Fitting a nanobody to RPABC1

How do you cover a greasy protein surface while satisfying the charged groups around it? That was the problem posed by this site on RPABC1, a subunit shared by RNA polymerases I, II and III, where methionine and isoleucine side chains on strands lie among more polar helices and loops. All structures and binding outcomes here were computed, not measured.

Target: MDDEAETYKLWRIRKTVLQMCHDRGYLVSQDELDQSLEQFKGVFGDKPSEGKPARSQLIVMVAHNDDPTDTLIVQFPDNPKIGVDPIKGFFKKMQGDAKNARIPHSILVVQIGLTPAARELIGELQNKKFSFEVFLESELLINITEHHLVPKHVILTPEEKQELLNR

Starting nanobody: QVQLQESGGGLVQPGGSLRLSCAASGSISSNYMMGWYRQAPGKQRELVAAIAIGGILRYADSVKGRFTISRDNAKNTVYLQMNSLKPEDTAVYYCTAFDIEDLRYYWGQGTQVTVSS

A model of the two together, with the target as the first chain:
């Protein structure tokens, strides 16, 4: 509600996301890791109620230091609660096609949560060699001064194959 | 459809310099990242440098301090100034662009850089 509080929240969440990407071996610059609140406001704005930033502008796209085909995208959907249709759309874009490279790893940062149907769909997607993780914003808020982050996130592997060929 | 065209590669002695350019043509949204990857013979493609969202610069550790990425938005062109070149920098260098609205990743055809005495 309050633009100042929301701006601070978005800055902290994005900072946590960037640190997480870095810890997983993706190339993130030190400037991104150390971005101050004032620098964040300069890049993205401080009026989220007016779309500054729009949540779509907070996207992070990184490649792994050791394998440039290992790309990770982090998205901040506009919808507070995410249903099936947005998930299908994201998955379709991540799969690529004849002209566009596949993006094998994605993270969604959701505001309130997922519908039960969306949660079930994400479970199905894990069985197709696509890493699709979901974090609530509340899970990514961290006390920067202590930095005792043990994020609780779903690391989804495609190893348990339950193919639903009855679609 | 976005097309990327690299230029500026060539043969250079160790310690020399080259400047690569990559011009983007076609329709691309106003929000995109640009960067450079390279691939040496027999090796996997690796990230060299990128301009992240918000204009923040990323560099691989192996090139930090020697390479500088920059961008001319009026020309939709990204540059890679490569100084103090080493034989290990020999590779095909690929320009990339990522359109964050479409979630589409575009690659150039590559330009050869060879560093040898």
């Amino acid at each position: 509600m309050d633009d100042e509080a929301e701006t601070y929240k978005l800055w902290r969440i994005r900072k946590t996301v960037l640190q997480m990407c870095h810890d997983r071996g993706y190339l993130v610059s030190q400037d991104e890791l150390d971005q101050s609140l004032e620098q964040f406001k300069g890049v993205f704005g401080d009026k989220p109620s007016e779309g500054k930033p729009a949540r779509s502008q907070l996207i992070v796209m990184v490649a792994h230091n050791d394998d440039p085909t290992d790309t990770l995208i982090v998205q901040f959907p506009d919808n507070p609660k995410i249903g099936v249709d947005p998930i299908k759309g994201f998955f379709k874009k991540m799969q690529g096609d004849a002209k566009n490279a596949r993006i094998p790893h994605s993270i969604l940062v959701v505001q309130i949560g997922l519908t039960p149907a969306a949660r079930e769909l994400i479970g199905e997607l894990q069985n197709k060699k696509f890493s699709f993780e979901v974090f609530l914003e509340s899970e990514l808020l961290i006390n920067i001064t202590e930095h005792h982050l043990v994020p609780k996130h779903v690391i989804l592997t495609p190893e348990e194959k339950q193919e639903l060929l009855n679609r | 459809q976005v097309q990327l065209q690299e230029s500026g590669g060539g043969l250079v002695q160790p310690g020399g310099s080259l400047r690569l350019s990559c011009a983007a043509s076609g329709s691309i949204s106003s929000n995109y990242m640009m960067g450079w990857y390279r691939q040496a013979p027999g090796k996997q493609r690796e990230l060299v440098a990128a301009i992240a969202i918000g204009g923040i610069l990323r560099y691989a550790d192996s090139v930090k301090g020697r390479f500088t990425i920059s961008r001319d938005n009026a020309k939709n062109t990204v540059y890679l100034q490569m100084n103090s070149l080493k034989p290990e920098d020999t590779a095909v260098y690929y320009c990339t662009a990522f359109d964050i609205e479409d979630l589409r990743y575009y690659w150039g055809q590559g330009t050869q850089v060879t560093v040898s005495s």

Numbering runs sequentially along each chain, without an antibody scheme. In the starting model, the binder's CDR3 lay across target Ile59, Met61 and Ile73, while Arg58 in CDR2 paired with target Glu32. Every mutation below was made in the binder and judged against the baseline, the best design up to that point.

Mutant 1. p.Ile56Gln + p.Arg58Met + p.Glu101Gly + p.Leu103Ile was predicted to weaken binding. The model could not place it reliably. In the baseline, binder Arg58 formed a salt bridge with target Glu32 and a hydrogen bond to the target's Met61 backbone. Methionine can do neither job, a plausible cost, although the other three mutations may have contributed.

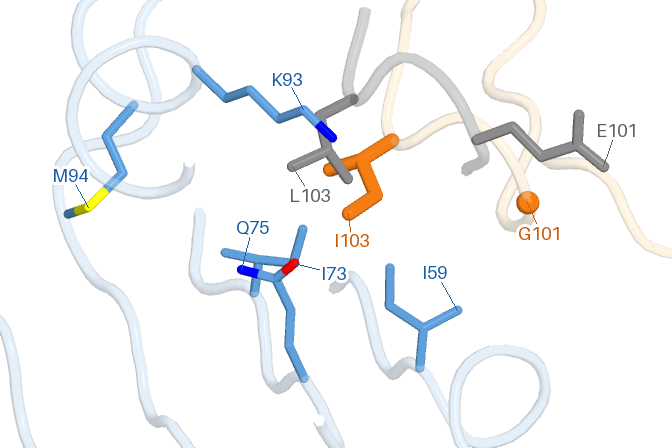
The p.Leu103Ile and p.Glu101Gly sites near target Ile73, Gln75 and Lys93, with old side chains gray, new ones orange and target residues blue. Throughout, dashed lines are the polar contacts of just the one model drawn; a bond that most other predictions lack is treated as absent in the text.

Mutant 2. p.Arg58Glu + p.Tyr59Arg + p.Phe98Trp + p.Leu103His was expected to hurt, and its placement was also uncertain. Glutamate at binder position 58 would face the like charge of target Glu32. In CDR3, tryptophan might crowd target Met61 and Ile73, which phenylalanine had covered, but these effects could not be separated.

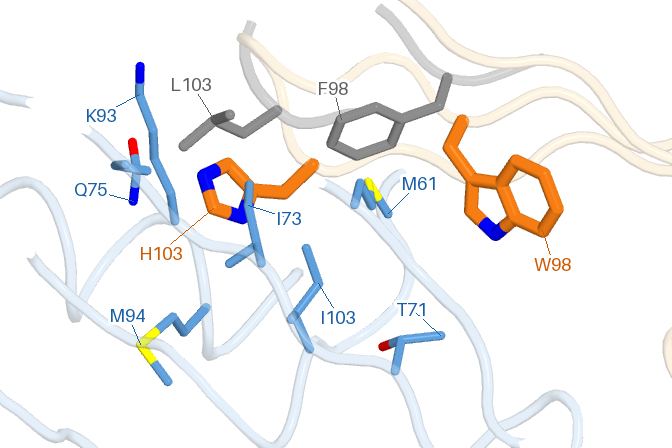
Binder p.Leu103His and p.Phe98Trp with target Met61, Ile73, Gln75 and Lys93.

Mutant 3. p.Leu103Phe alone was predicted to boost binding greatly, and became the baseline. At this CDR3 position, leucine had touched target Ile73, Gln75 and Lys93. Phenylalanine kept those and reached target Ile59, Met94 and Ile103, suggesting that the broad ring filled a hydrophobic patch that leucine only partly covered. Binder Arg104 also gained a hydrogen bond to the target's Lys93 backbone, and binder Ile56 reached target Gln35.

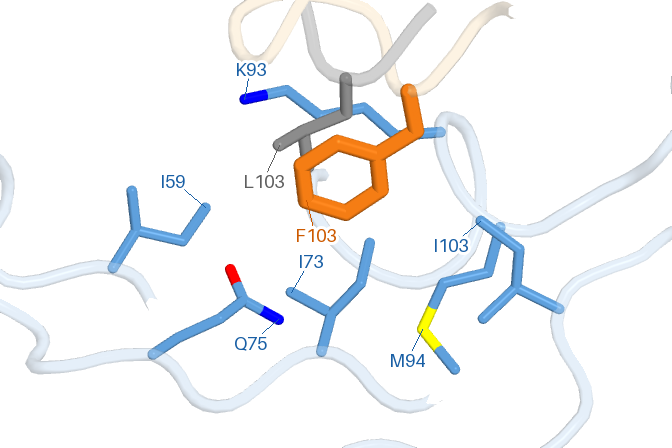
Binder p.Leu103Phe among target Ile59, Ile73, Gln75, Lys93, Met94 and Ile103.

Mutant 4. p.Ala52Val + p.Phe98Leu + p.Phe103Tyr gave a predicted loss. Binder Val52 made closer contact with target Glu32, and Tyr103 hydrogen-bonded to target Gln75. However, Tyr103 no longer touched target Met94, Leu98 let go of target Ile73, and binder Ile56 left target Gln35. The new hydrogen bond apparently did not repay the lost packing.

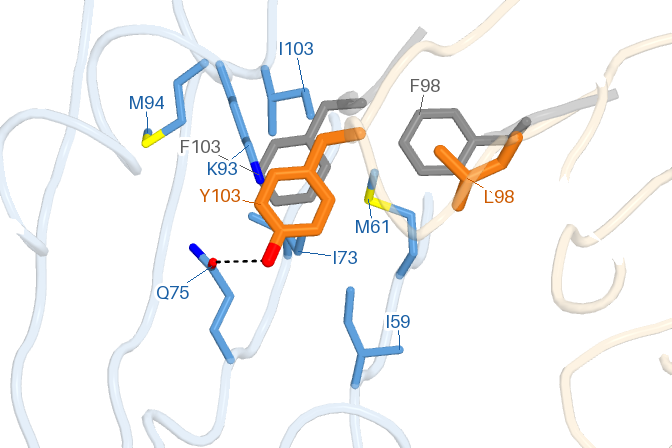
Binder p.Phe103Tyr and p.Phe98Leu beside target Met61, Ile73, Gln75 and Met94.

Mutant 5. p.Gly54Phe + p.Phe103Tyr + p.Arg104Tyr was predicted to impair binding severely, with no trustworthy docked structure. Binder Arg104 had formed a salt bridge with target Asp97, which tyrosine cannot replace. The mutant also put a bulky ring into CDR2 near target Val43 and a hydroxyl into the hydrophobic patch, so the cause remained open.

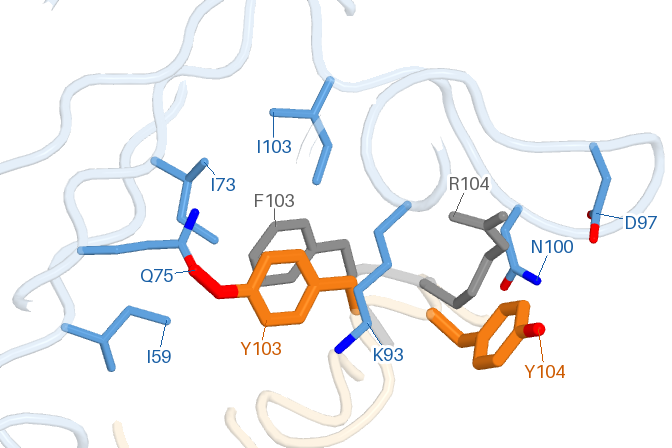
Binder p.Phe103Tyr and p.Arg104Tyr with target Ile73, Lys93, Asp97 and Asn100.

Mutant 6. p.Tyr59Arg + p.Phe98Ile + p.Ile100Phe + p.Tyr105Phe brought a large predicted loss and no dependable binding geometry. Branched isoleucine may have covered target Met61 and Ile73 less well than the flat ring of binder Phe98. Binder Tyr105 had bonded to target Asn100 through its backbone, so removing its hydroxyl was a less obvious suspect.

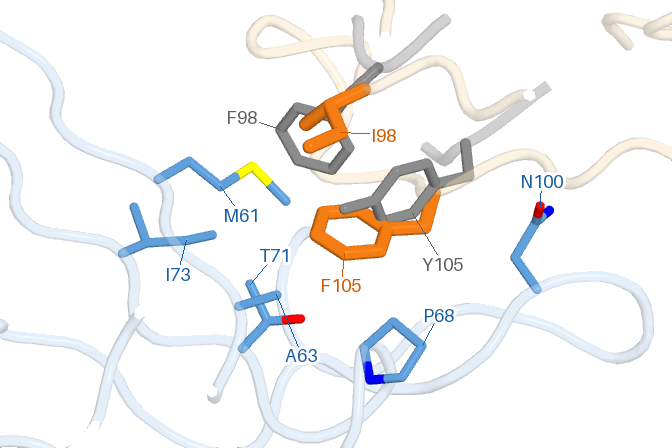
Binder p.Tyr105Phe and p.Phe98Ile near target Met61, Ile73 and Asn100.

Mutant 7. p.Leu57Trp + p.Phe103Tyr + p.Tyr105His was expected to hurt badly, and the model did not settle on an orientation. Binder residues 57 and 105 had made backbone hydrogen bonds to target Ser29 and Asn100, which the new residues could in principle retain. Tyr103 again appeared in a losing combination, but the old contacts did not identify a cause.

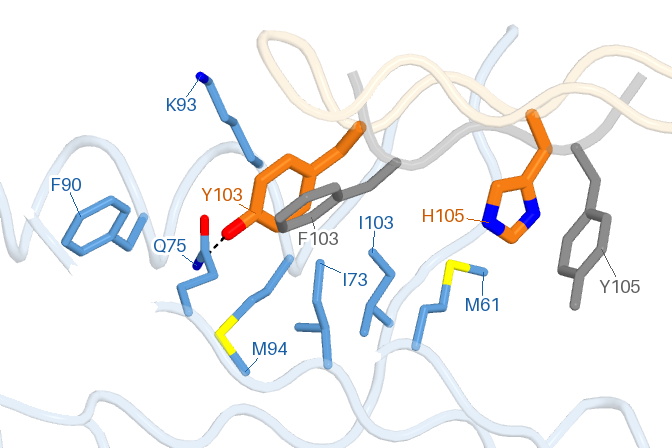
Binder p.Phe103Tyr and p.Tyr105His with target Met61, Ile73, Gln75 and Met94.

Mutant 8. p.Leu57Gly + p.Phe98Tyr + p.Ile100Val was predicted to diminish binding sharply, leaving its position on the target in doubt. Glycine could loosen the CDR2 backbone that bonded to target Ser29. In CDR3, tyrosine added a polar group near target Met61 and Ile73, while valine shortened the reach toward target Ile59. Any of these could have mattered.

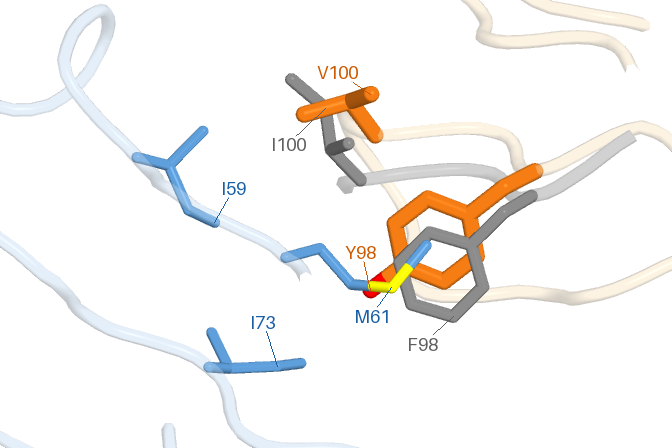
Binder p.Phe98Tyr and p.Ile100Val, laid onto the baseline's pose, by target Ile59, Met61 and Ile73.

Mutant 9. p.Met33Phe + p.Ile53Leu + p.Ile100Tyr + p.Tyr105Arg was predicted to improve binding, and all four mutations were carried forward. Where binder Ile53 had only grazed target Gln57, Leu53 rested against target Phe44 and Ile59. Binder Tyr100 spanned target Ile59 and Met61, whereas isoleucine had reached just Ile59. Phe33 in CDR1 stayed on target Met61, and Arg105 kept the backbone bond to target Asn100. Wider hydrophobic coverage probably outweighed the loss of binder Ile56's contacts with target Asp31 and Gln35 and of binder Arg104's bond to target Lys93, though no mutation earned individual credit.

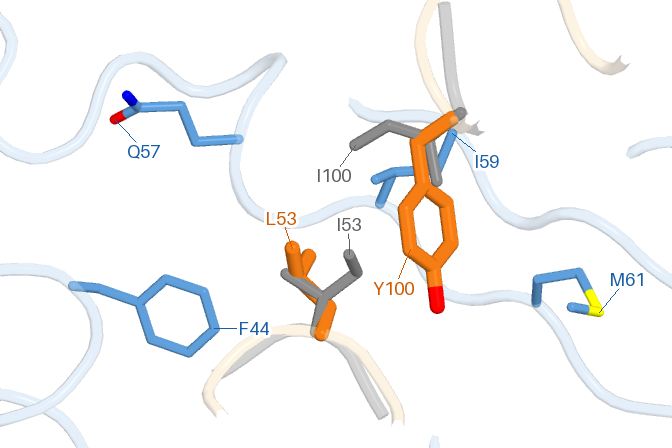
Binder p.Ile53Leu and p.Ile100Tyr with target Phe44, Gln57, Ile59 and Met61.

Mutant 10. p.Arg58Gly by itself produced a large predicted loss, with no credible complex. Glycine removed the salt bridge to target Glu32, the hydrogen bond to the target's Met61 backbone and the contact with target Leu27. This isolated position 58, and supported the idea that arginine anchored CDR2.

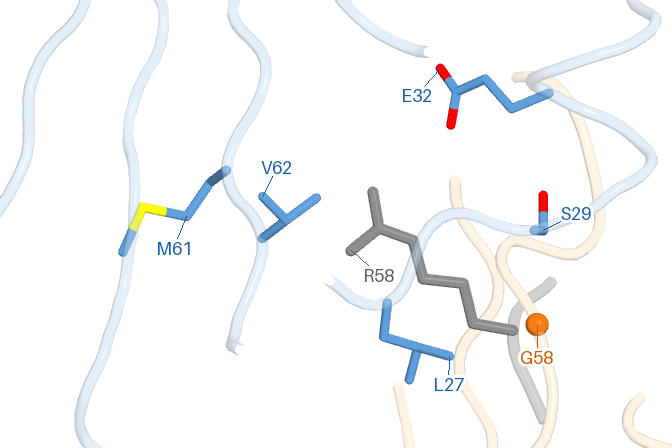
Binder p.Arg58Gly beside target Leu27, Glu32 and Met61.

Mutant 11. p.Asp102Tyr was predicted to weaken binding greatly. The CDR3 aspartate had only brushed target Lys93, tyrosine found no lasting partner, and binder Arg58 lost touch with target Leu27. Those changes hardly explain so large an effect. Aspartate may have supported the loop's shape or offered a favorable charge near the lysine.

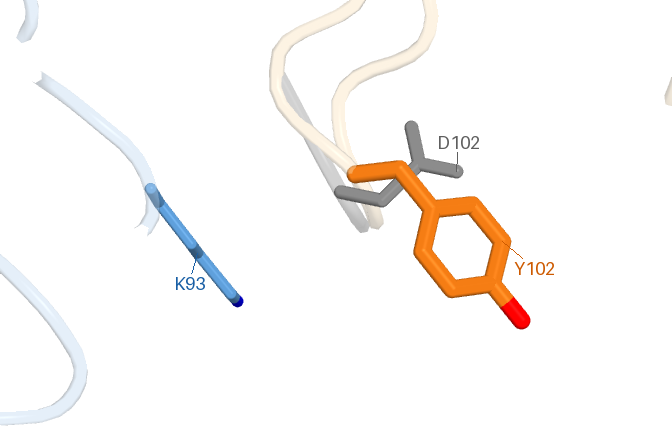
Binder p.Asp102Tyr near target Lys93.

Mutant 12. p.Gly54Pro + p.Asp99Asn + p.Glu101Asp was predicted to strengthen binding, and became the baseline. The mutated residues did little directly: Pro54 still only skimmed target Val43, Asn99 had no persistent contact, and Asp101 lost the backbone bond that Glu101 had made to target Lys93. Binder Ile56, however, now met target Val43 and Phe44. Proline may have steadied CDR2 in a useful shape, but it was not tested alone.

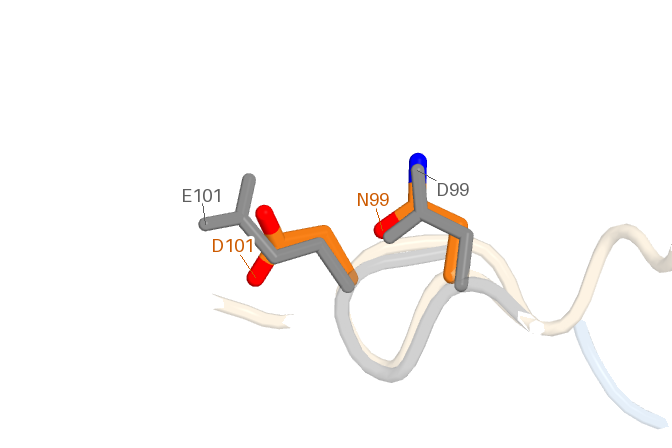
Binder p.Glu101Asp and p.Asp99Asn, with no target residue close enough to be drawn.

Mutant 13. p.Gly55Asp + p.Arg58Lys + p.Phe98Ser was expected to hurt considerably, and no convincing fit emerged. Lysine keeps the charge but lacks arginine's flat, multi-donor head, so it may not engage target Glu32 and the Met61 backbone together. Serine also removed the ring covering target Met61, Ile73 and Ile103, and aspartate replaced a CDR2 glycine, so lysine could not be singled out.

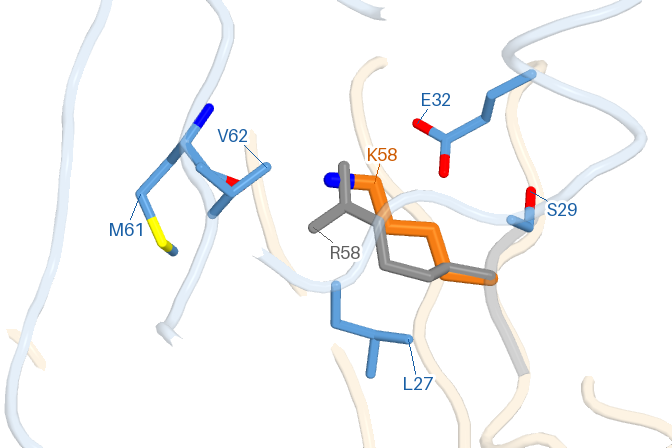
Binder p.Arg58Lys, laid onto the baseline's pose, near target Leu27, Ser29, Glu32 and Met61.

Mutant 14. p.Gly55Ala, just one added methyl group, was predicted to impair binding severely. Glycine had scarcely met target Val43 and alanine made no stable contact, but their neighbors shifted. Binder Leu53 lost target Phe44, Ile56 lost target Val43, and Leu57 lost its backbone bond to target Ser29. New contacts from binder Pro54 to target Val43 and Phe44, and a backbone bond from binder Asp101 to target Lys93, did not compensate. The loop probably needed a conformation that glycine adopts most easily.

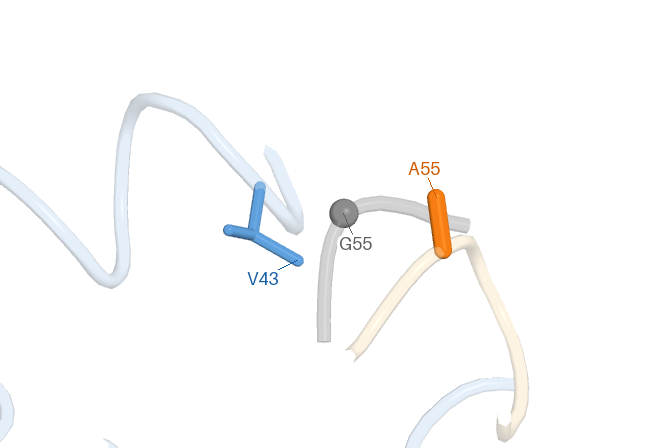
Binder p.Gly55Ala next to target Val43.

Mutant 15. p.Phe33Tyr + p.Tyr59Arg + p.Phe98Gly + p.Phe103Leu gave a steep predicted loss and could not be docked with confidence. It removed both CDR3 phenylalanines, which together had covered target Met61, Ile73, Met94 and Ile103. That was the likeliest cause, consistent with phenylalanine's earlier advantage over leucine at binder position 103.

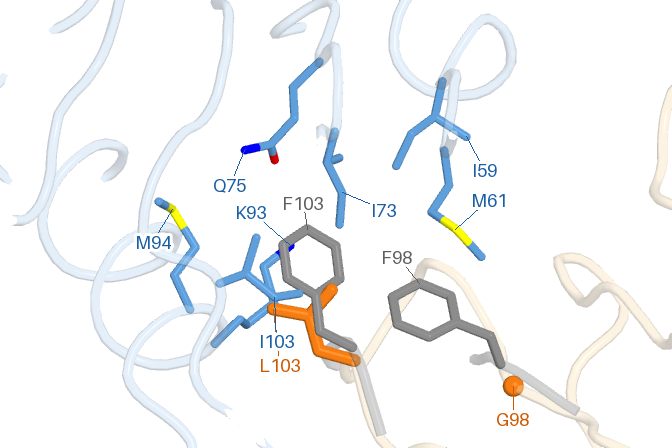
Binder p.Phe103Leu and p.Phe98Gly, laid onto the baseline's pose, with target Met61, Ile73, Met94 and Ile103.

The best design was mutant 12, which also carried the mutations of mutants 3 and 9. Its interface was modelled with confidence, and it was predicted to bind far better than the starting nanobody.

Final nanobody: QVQLQESGGGLVQPGGSLRLSCAASGSISSNYFMGWYRQAPGKQRELVAAIALPGILRYADSVKGRFTISRDNAKNTVYLQMNSLKPEDTAVYYCTAFNYDDFRRYWGQGTQVTVSS

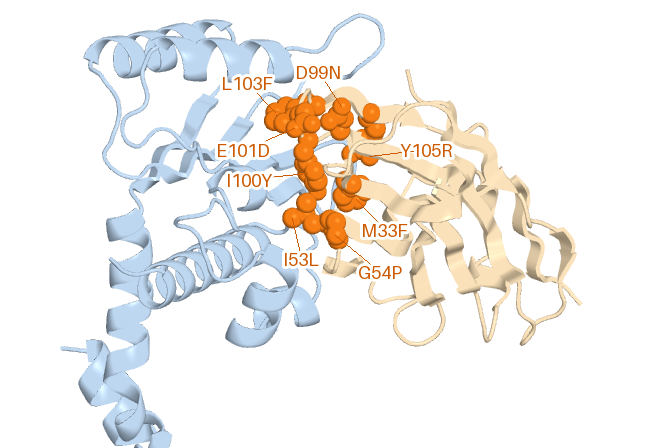
The final complex, with the target pale blue, the binder pale orange and side chains that differ from the start as orange spheres.

For this target, the predictions favor aromatic coverage of the hydrophobic strands. The clearest case was binder Phe103 against target Ile73, Met94 and Ile103. Binder Phe33, Phe98 and Tyr100 surrounded target Met61, while Leu53 and Ile56 covered target Phe44, though these were never tested singly. At the edges, the predictions favor binder Arg58 for target Glu32 and the Met61 backbone, and more tentatively Arg104 for target Asp97, with backbone bonds from positions 57 and 105 to target Ser29 and Asn100.

They argue against stripping away Arg58 or trading Phe98 and Phe103 for smaller or more polar side chains, although Phe98 was only changed in combinations. They also favor keeping binder Gly55 and Asp102, which made little contact with the target yet were each predicted to be costly to replace.